The target is a YorD domain-containing protein from bacteriophage SP-beta.

Target sequence: MNKALAIKQLYPNAELGKDYSVRDDGEGQFIDKWSLDDPMPSDEALAAAWQEYLKLNNEKPMSQVDTQLLLIGEQLAQEKIARQQSDRMNAMLGQQIAEMKIEILQLKGGVTDES

Its binding site combines helical surfaces bearing leucine and alanine with loops rich in aspartate and proline. The binder is a nanobody, whose binding loops are CDR1, CDR2 and CDR3.

Starting nanobody, numbered sequentially along the chain: QWQLVESGGGLVQAGGSLRLSCTASGFTFSDHEMGWYRQTAGNEREWVAFIYYIGATDYADSVKGRFTISRDNAKNTVYLQMNSLKPEDTAVYYCATRDAYRSPGDKYWGQGTPVTVSS

The two are predicted to dock like this:
């Protein structure tokens, strides 16, 4: 488990080194800084977040789009910044997609889409 | 604008159950962490439970195993099922929300619903 990445799954807009930090002194990872006004996540919440991370990175749900993505492999693609609520929605989706692409190995032609 | 409306509070005997509801409007519910806090007179608000936008849940130690948080995104509603209630659970319960994709300072609160647990 990578606790830093697990926290990022719970708090996508939290900044590592500013909002929280994770260290491993040889005995396992621990949260050594927590500046958010929420309580520090339990190990159980982190574990759940980690599992979500893994699903995004290792085994994706097999949707129609996901199936097509699989066929293209590391190169490709399928087709298709703003107004108020719409911008927020698109930014969130784009952020998740960008994080996944970065984490998974390689980006598909480096296209940065908001959708 | 943003609105959170709590309901389901009341008077209950120790050992009993209540279900709190919080209905949200004015924002995209599914992008938000939802949570419950509680406050007794003269004290700071105490965290009770979260449900993260990804569906993960977390609980304060004092309520773990007795309380269950859940959400229904189709109804813009978060629930707190409170079982095995104790007099110590007496408080005003507040629903809270934060956009998962914004700064941590954007937390928004409901007006609260009072819960009294009698012995």
């Amino acid at each position: 488990m990578n606790k830093a990445l697990a926290i990022k799954q719970l708090y996508p807009n939290a900044e590592l080194g500013k909002d929280y930090s994770v260290r491993d002194d040889g005995e396992g990872q621990f949260i050594d800084k927590w500046s958010l006004d929420d309580p520090m996540p339990s190990d159980e919440a982190l574990a759940a977040a980690w599992q979500e991370y893994l699903k995004l990175n290792n085994e994706k749900p097999m949707s129609q789009v996901d199936t097509q993505l699989l066929l293209i492999g590391e190169q490709l693609a399928q087709e298709k910044i703003a107004r108020q609520q719409s911008d927020r929605m698109n930014a969130m989706l784009g952020q998740q997609i960008a994080e996944m692409k970065i984490e998974i190995l390689q980006l598909k032609g480096g296209v940065t889409d908001e959708s | 604008q943003w609105q959170l409306v709590e309901s389901g509070g009341g008077l209950v005997q120790a050992g009993g159950s209540l279900r709190l509801s919080c209905t949200a409007s004015g924002f995209t519910f599914s992008d938000h962490e939802m949570g419950w806090y509680r406050q007794t007179a003269g004290n700071e608000r105490e965290w009770v439970a979260f449900i993260y936008y990804i569906g993960a849940t977390d609980y304060a130690d004092s309520v773990k195993g007795r309380f269950t948080i859940s959400r229904d995104n189709a109804k813009n509603t978060v629930y707190l099922q409170m079982n095995s209630l104790k007099p110590e659970d007496t408080a005003v319960y507040y629903c809270a929300t934060r956009d998962a994709y914004r700064s941590p300072g954007d937390k928004y609160w409901g007006q609260g619903t009072p819960v009294t647990v009698s012995s």

Every structure and binding effect here is predicted, not measured. Each variant is compared with the working design, meaning the best so far, and its mutations carry forward only where stated.

Q: In the binder's CDR2, D58 hydrogen-bonds to target S42 and touches A45, while R102 in CDR3 grazes target N13. True or false: D58P with R102G weakens binding.

A: True, predicted binding falls sharply, and no reliable pose emerges. Losing the S42 bonds is a plausible cause, but the two mutations cannot be separated.

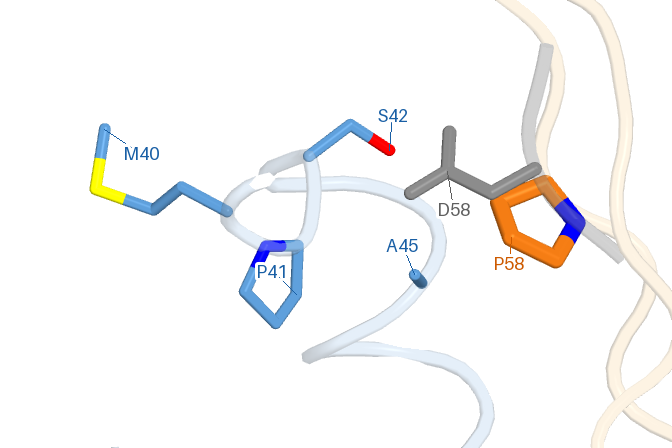
D58P is shown with the old side chain gray, the new one orange, and target M40, P41, S42 and A45 blue. Throughout, dashed lines are the polar contacts of just the one model drawn; the discussion ignores those that don't recur across predictions.

Q: A100 in CDR3 rests on target P12. Would A100P hurt binding?

A: No, little change is expected. The proline's backbone hydrogen-bonds to target N13, while CDR2 gains some contacts and loses others, perhaps an even trade.

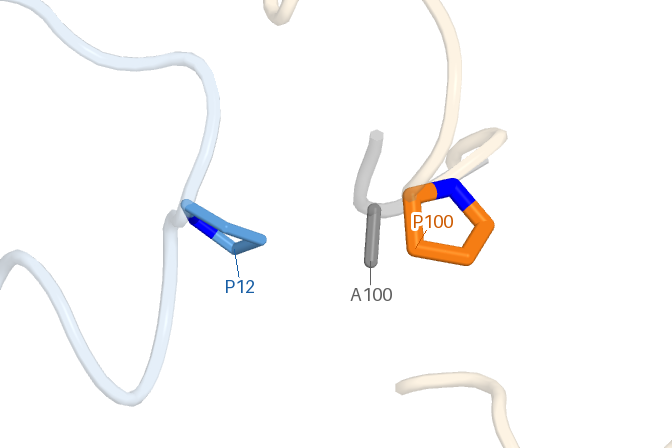
A100P is shown beside target P12.

Q: Y52 in CDR2 lies against target L10 and Y11, hydrogen-bonding to the latter. In which direction does Y52I push binding?

A: Steeply downward, in the prediction. The binder cannot be placed with confidence, possibly because branched isoleucine cannot replace a broad, flat ring.

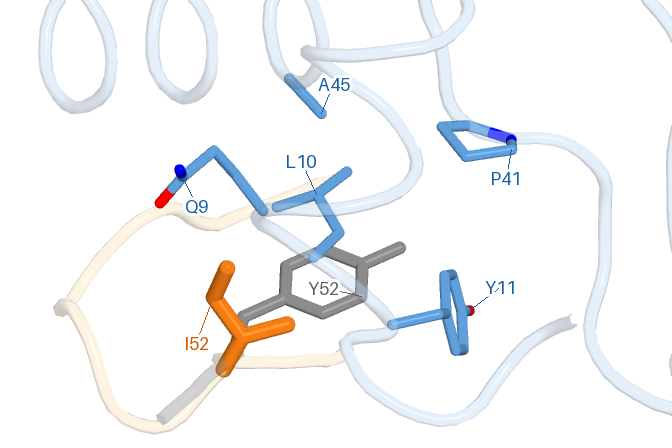
Y52I is overlaid on the earlier pose near target L10 and Y11.

Q: What does Y52L, at that same contact, do to the strength of the complex?

A: It greatly weakens the modelled complex, again leaving the pose uncertain. A hydrophobic side chain alone seems insufficient.

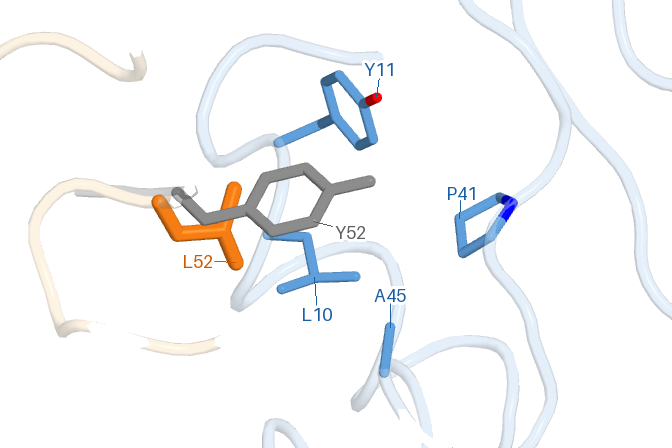
Y52L is overlaid on the earlier pose near target L10 and Y11.

Q: Binder Y52 covers target L10 and Y11, and its CDR2 neighbor T57 brushes target A45. Does Y52R with T57R strengthen binding?

A: No, computed binding gets weaker. Without a dependable pose, the effects of losing the ring and adding positive charges cannot be untangled.

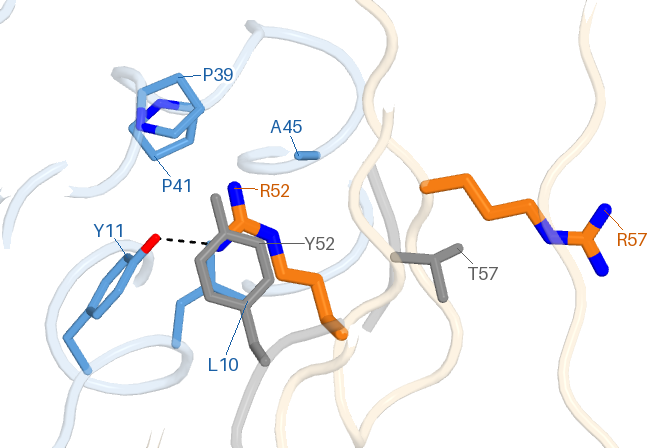
Y52R and T57R appear with target L10, Y11 and A45.

Q: R98 in CDR3 forms a salt bridge with target D38 and, like binder Y52, touches target Y11. Is a variant with Y52W and R98I better than the working design?

A: No, it is predicted to bind more poorly, and its placement is unclear. Tryptophan's bulk, the missing positive charge, or both could be responsible.

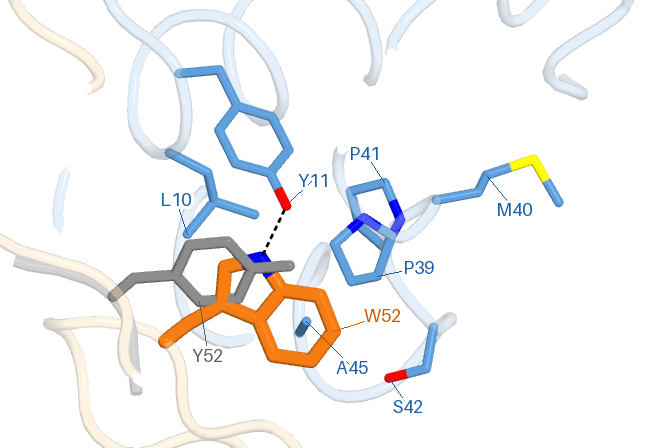
Y52W appears with target L10, Y11 and P39 through S42.

Q: True or false: Y52V, replacing the binder's ring against target L10 and Y11, weakens binding.

A: True, and the expected loss is large. No convincing pose results, and valine probably falls short of the surface that tyrosine covers.

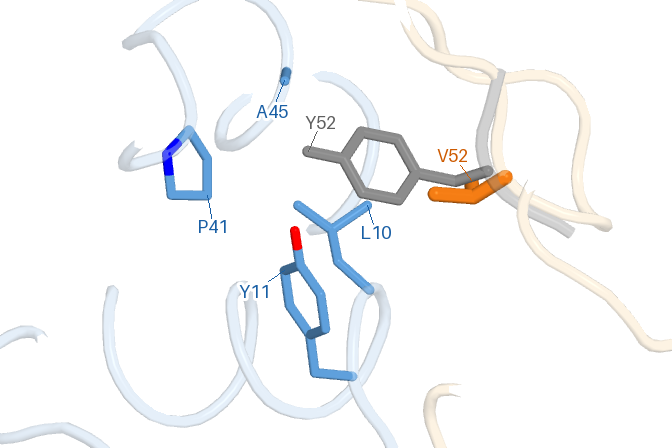
Y52V is overlaid on the earlier pose near target L10 and Y11.

Q: S103 in CDR3 only just reaches target N13. Would S103Q hurt how the binder sticks?

A: No, the prediction is about the same. Glutamine also merely skims N13, suggesting that this position contributes little in the current pose.

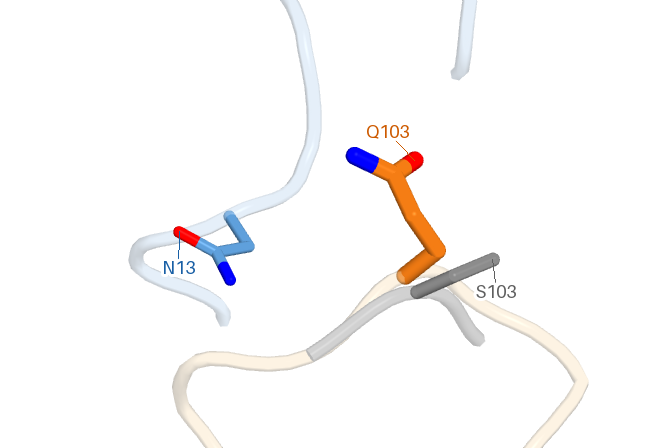
S103Q is shown beside target N13.

Q: Y53 in CDR2 hydrogen-bonds to the backbone of target Q9 and leans on P12. Which way does Y53T move binding?

A: Upward, by prediction, and Y53T joins the working design. Threonine makes no lasting contact itself. CDR3, however, trades some packing for hydrogen bonds, from A100 to target N13 and from S103 to target K18 and D19. The smaller side chain may let the binder settle differently.

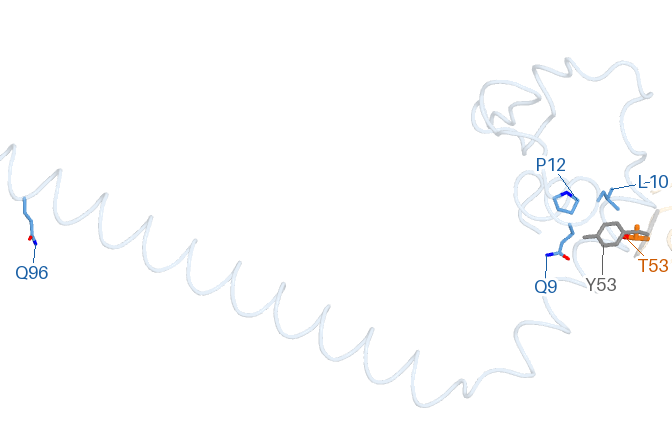
Y53T appears with target Q9, L10 and P12.

Q: Binder Y52 still sits against target L10 and Y11. What does Y52M do to the strength of the complex?

A: It is computed to weaken it severely, with no trustworthy pose. Flexible methionine seems a poor substitute for a rigid ring.

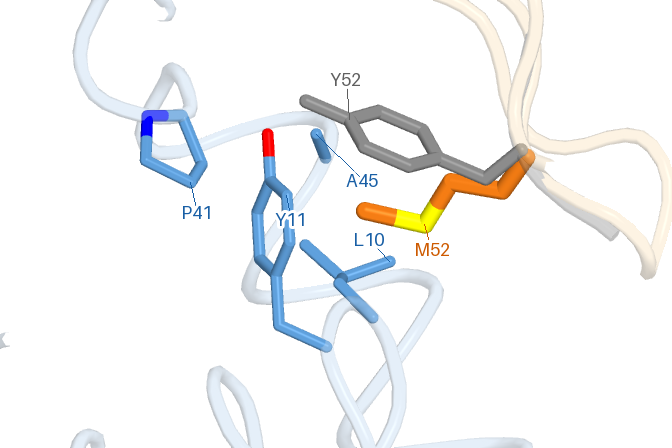
Y52M is overlaid on the earlier pose near target L10 and Y11.

Q: Does Y52A, putting a methyl group at that same contact, strengthen binding?

A: No, predicted binding is far weaker. The pose is unresolved, but alanine presumably gives up most of the packing against target L10 and Y11.

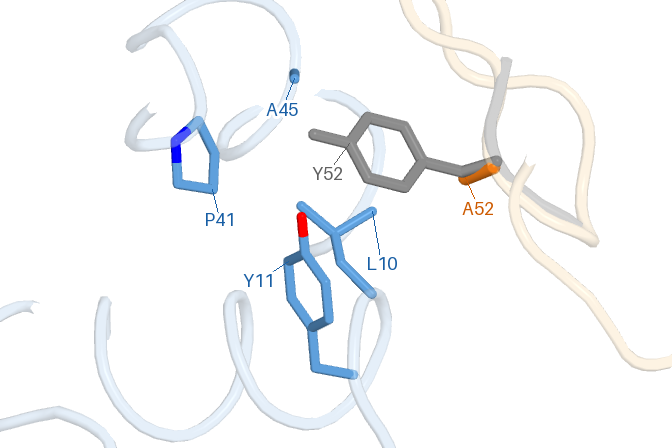
Y52A is overlaid on the earlier pose near target L10 and Y11.

Q: Binder R98 now forms salt bridges with target D37 and D38. Does the R98Q variant outperform the working design?

A: No, it is modelled as the poorer binder. Glutamine touches target L36 but cannot form salt bridges, and CDR3 loses backbone hydrogen bonds to target N13 and K18. The acidic loop appears to favor a positive partner.

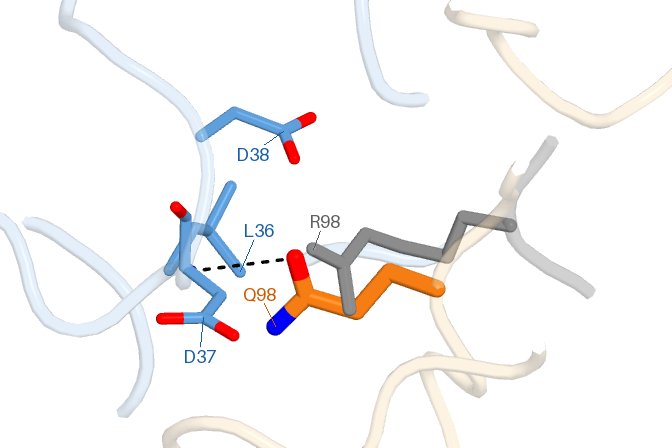
R98Q appears with target L36, D37 and D38.

Q: Binder S103 now hydrogen-bonds to target N13, K18 and D19. True or false: S103P weakens binding.

A: True, weaker binding is expected. Proline, lacking both a hydroxyl and a backbone NH, keeps no steady contact. Those lost bonds are the likely cost, and they had not yet formed in the design that tolerated glutamine.

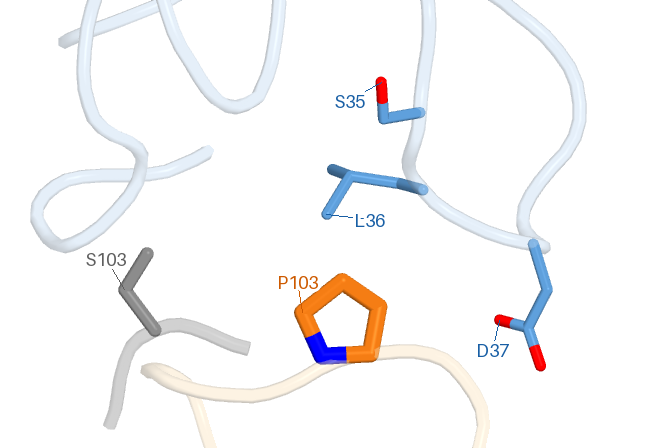
S103P appears near target S35, L36 and D37, with the old binder overlaid on the new pose.

Q: K107 in CDR3 pairs its charge with target D37 and D38. Would K107Y hurt binding?

A: Yes, it is predicted to hurt badly. No clear pose remains, and removing a positive charge from beside two aspartates is the likely reason.

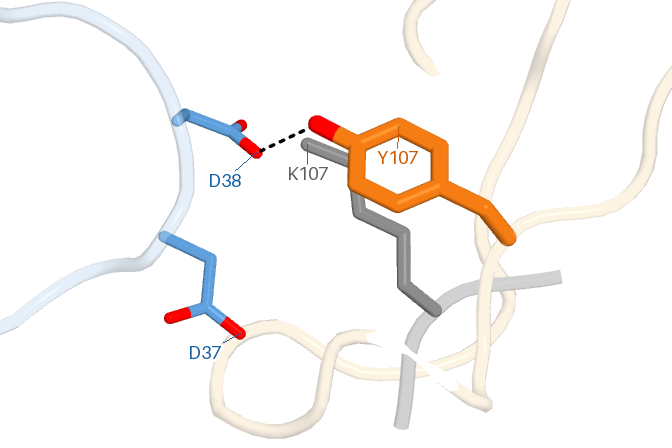
K107Y appears with target D37 and D38.

Q: A56 in CDR2 makes only glancing contact with target A48. In which direction does A56I push binding?

A: Strongly upward in the computed complex, so the working design takes it on. Isoleucine nestles against target L10, A45, A48 and A49, probably covering a hydrophobic patch that alanine cannot fill. Binder I54 exchanges its contacts with target L10, A49 and E52 for Q9, while binder R98 gains packing against target L36 and D38.

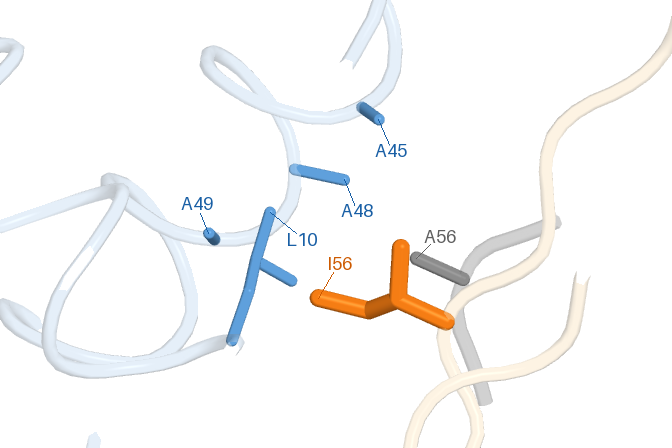
A56I appears with target L10, A45, A48 and A49.

Q: Binder T53 lightly brushes target L10 and P12. What does restoring tyrosine, T53Y, do to the strength of the complex?

A: It weakens predicted binding greatly. Tyrosine regains its hold on target Q9 and P12, but binder R98 loses packing against target L36 and D38. The ring's local contacts may come at the expense of the overall fit.

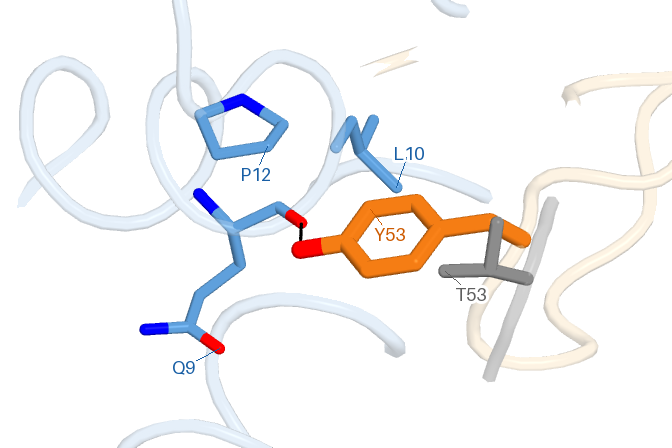
T53Y appears near target Q9, L10 and P12, with the old binder overlaid on the new pose.

Q: Binder D58 hydrogen-bonds to both the backbone and side chain of target S42, and touches A45. Does D58Y strengthen binding?

A: No, modelled binding is much weaker, and the pose is in doubt. A bulky tyrosine probably cannot reproduce the bonds of a compact carboxylate.

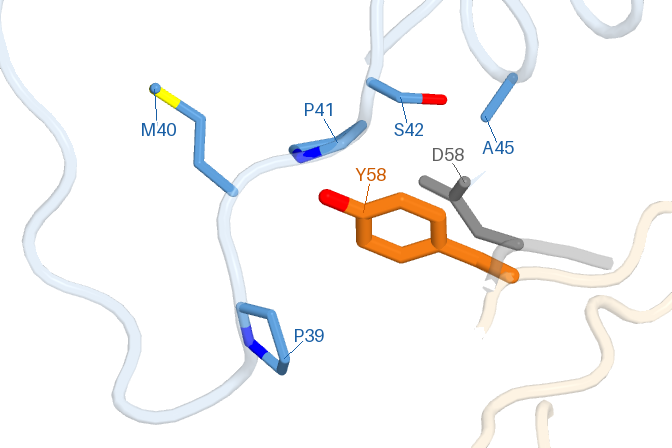
D58Y appears with target P39 through S42 and A45.

Q: E33 in CDR1 touches target Y11 and lies near the like-charged D38, while binder A100 grazes target N13. Is a variant with E33N and A100P the better binder?

A: Yes, it is predicted to be better, and both mutations are kept. Binder N33 hydrogen-bonds to the backbone of target L10, and the backbone of binder P100 bonds to target N13. Relief of charge repulsion may contribute. A100P alone changed little earlier, but in a different background, so neither mutation can take sole credit.

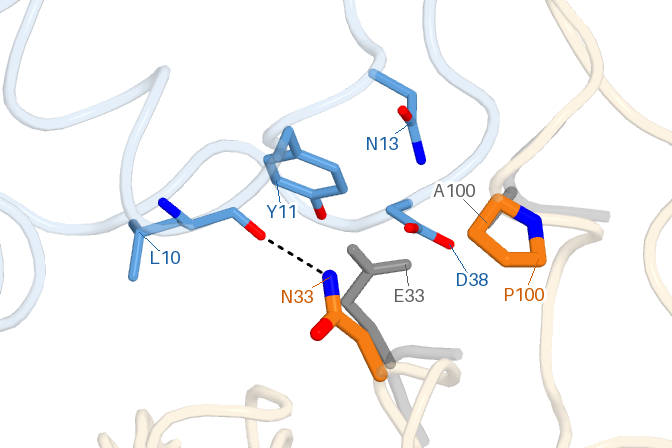
E33N and A100P appear with target L10, Y11, N13 and D38.

Q: F50 in CDR2 presses against target D38 and P39. True or false: F50I weakens binding.

A: False; computed binding barely shifts, and F50 stays. Isoleucine keeps the P39 contact, and new contacts from binder S103 to target E15 and K18 may offset the packing lost at target D38 and N13.

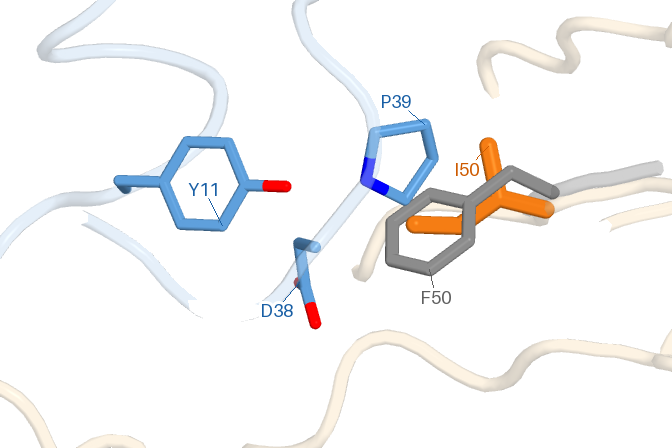
F50I appears with target Y11, D38 and P39.

The best design overall carries E33N, Y53T, A56I and A100P. It is predicted to bind far better than the start, with a confidently modelled interface.

Final sequence: QWQLVESGGGLVQAGGSLRLSCTASGFTFSDHNMGWYRQTAGNEREWVAFIYTIGITDYADSVKGRFTISRDNAKNTVYLQMNSLKPEDTAVYYCATRDPYRSPGDKYWGQGTPVTVSS

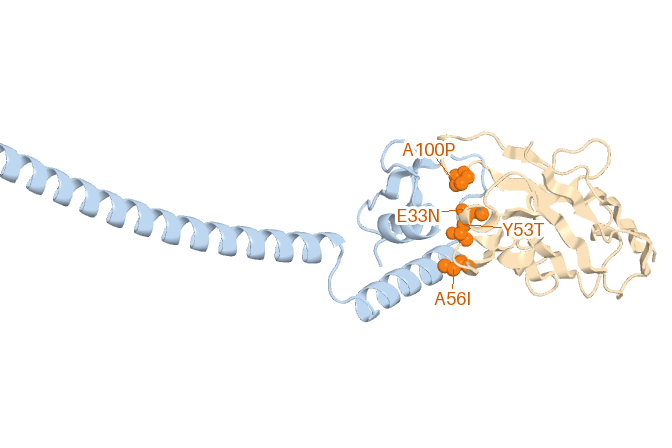
The final complex shows the target in pale blue and the binder in pale orange, with side chains changed from the start as orange spheres.

The predictions favor a binder that covers the target's hydrophobic surface with CDR2. That means tyrosine at 52 against target L10 and Y11, and isoleucine at 56 across target L10, A45, A48 and A49. Alongside them, threonine is preferred to bulky tyrosine at 53, and aspartate at 58 supplies hydrogen bonds to target S42. Binder W47 and F50 cover target P39, though isoleucine also serves at 50.

In CDR3, they favor positive side chains at 98 and 107 facing target D37 and D38, and serine at 103 to bond with target D19. Neutral asparagine at binder position 33 and proline at 100 are favored as a pair. The changes to avoid are aliphatic replacements for binder Y52, tyrosine at 53 or 58, proline at 103, and loss of either positive charge beside the target's acidic loop.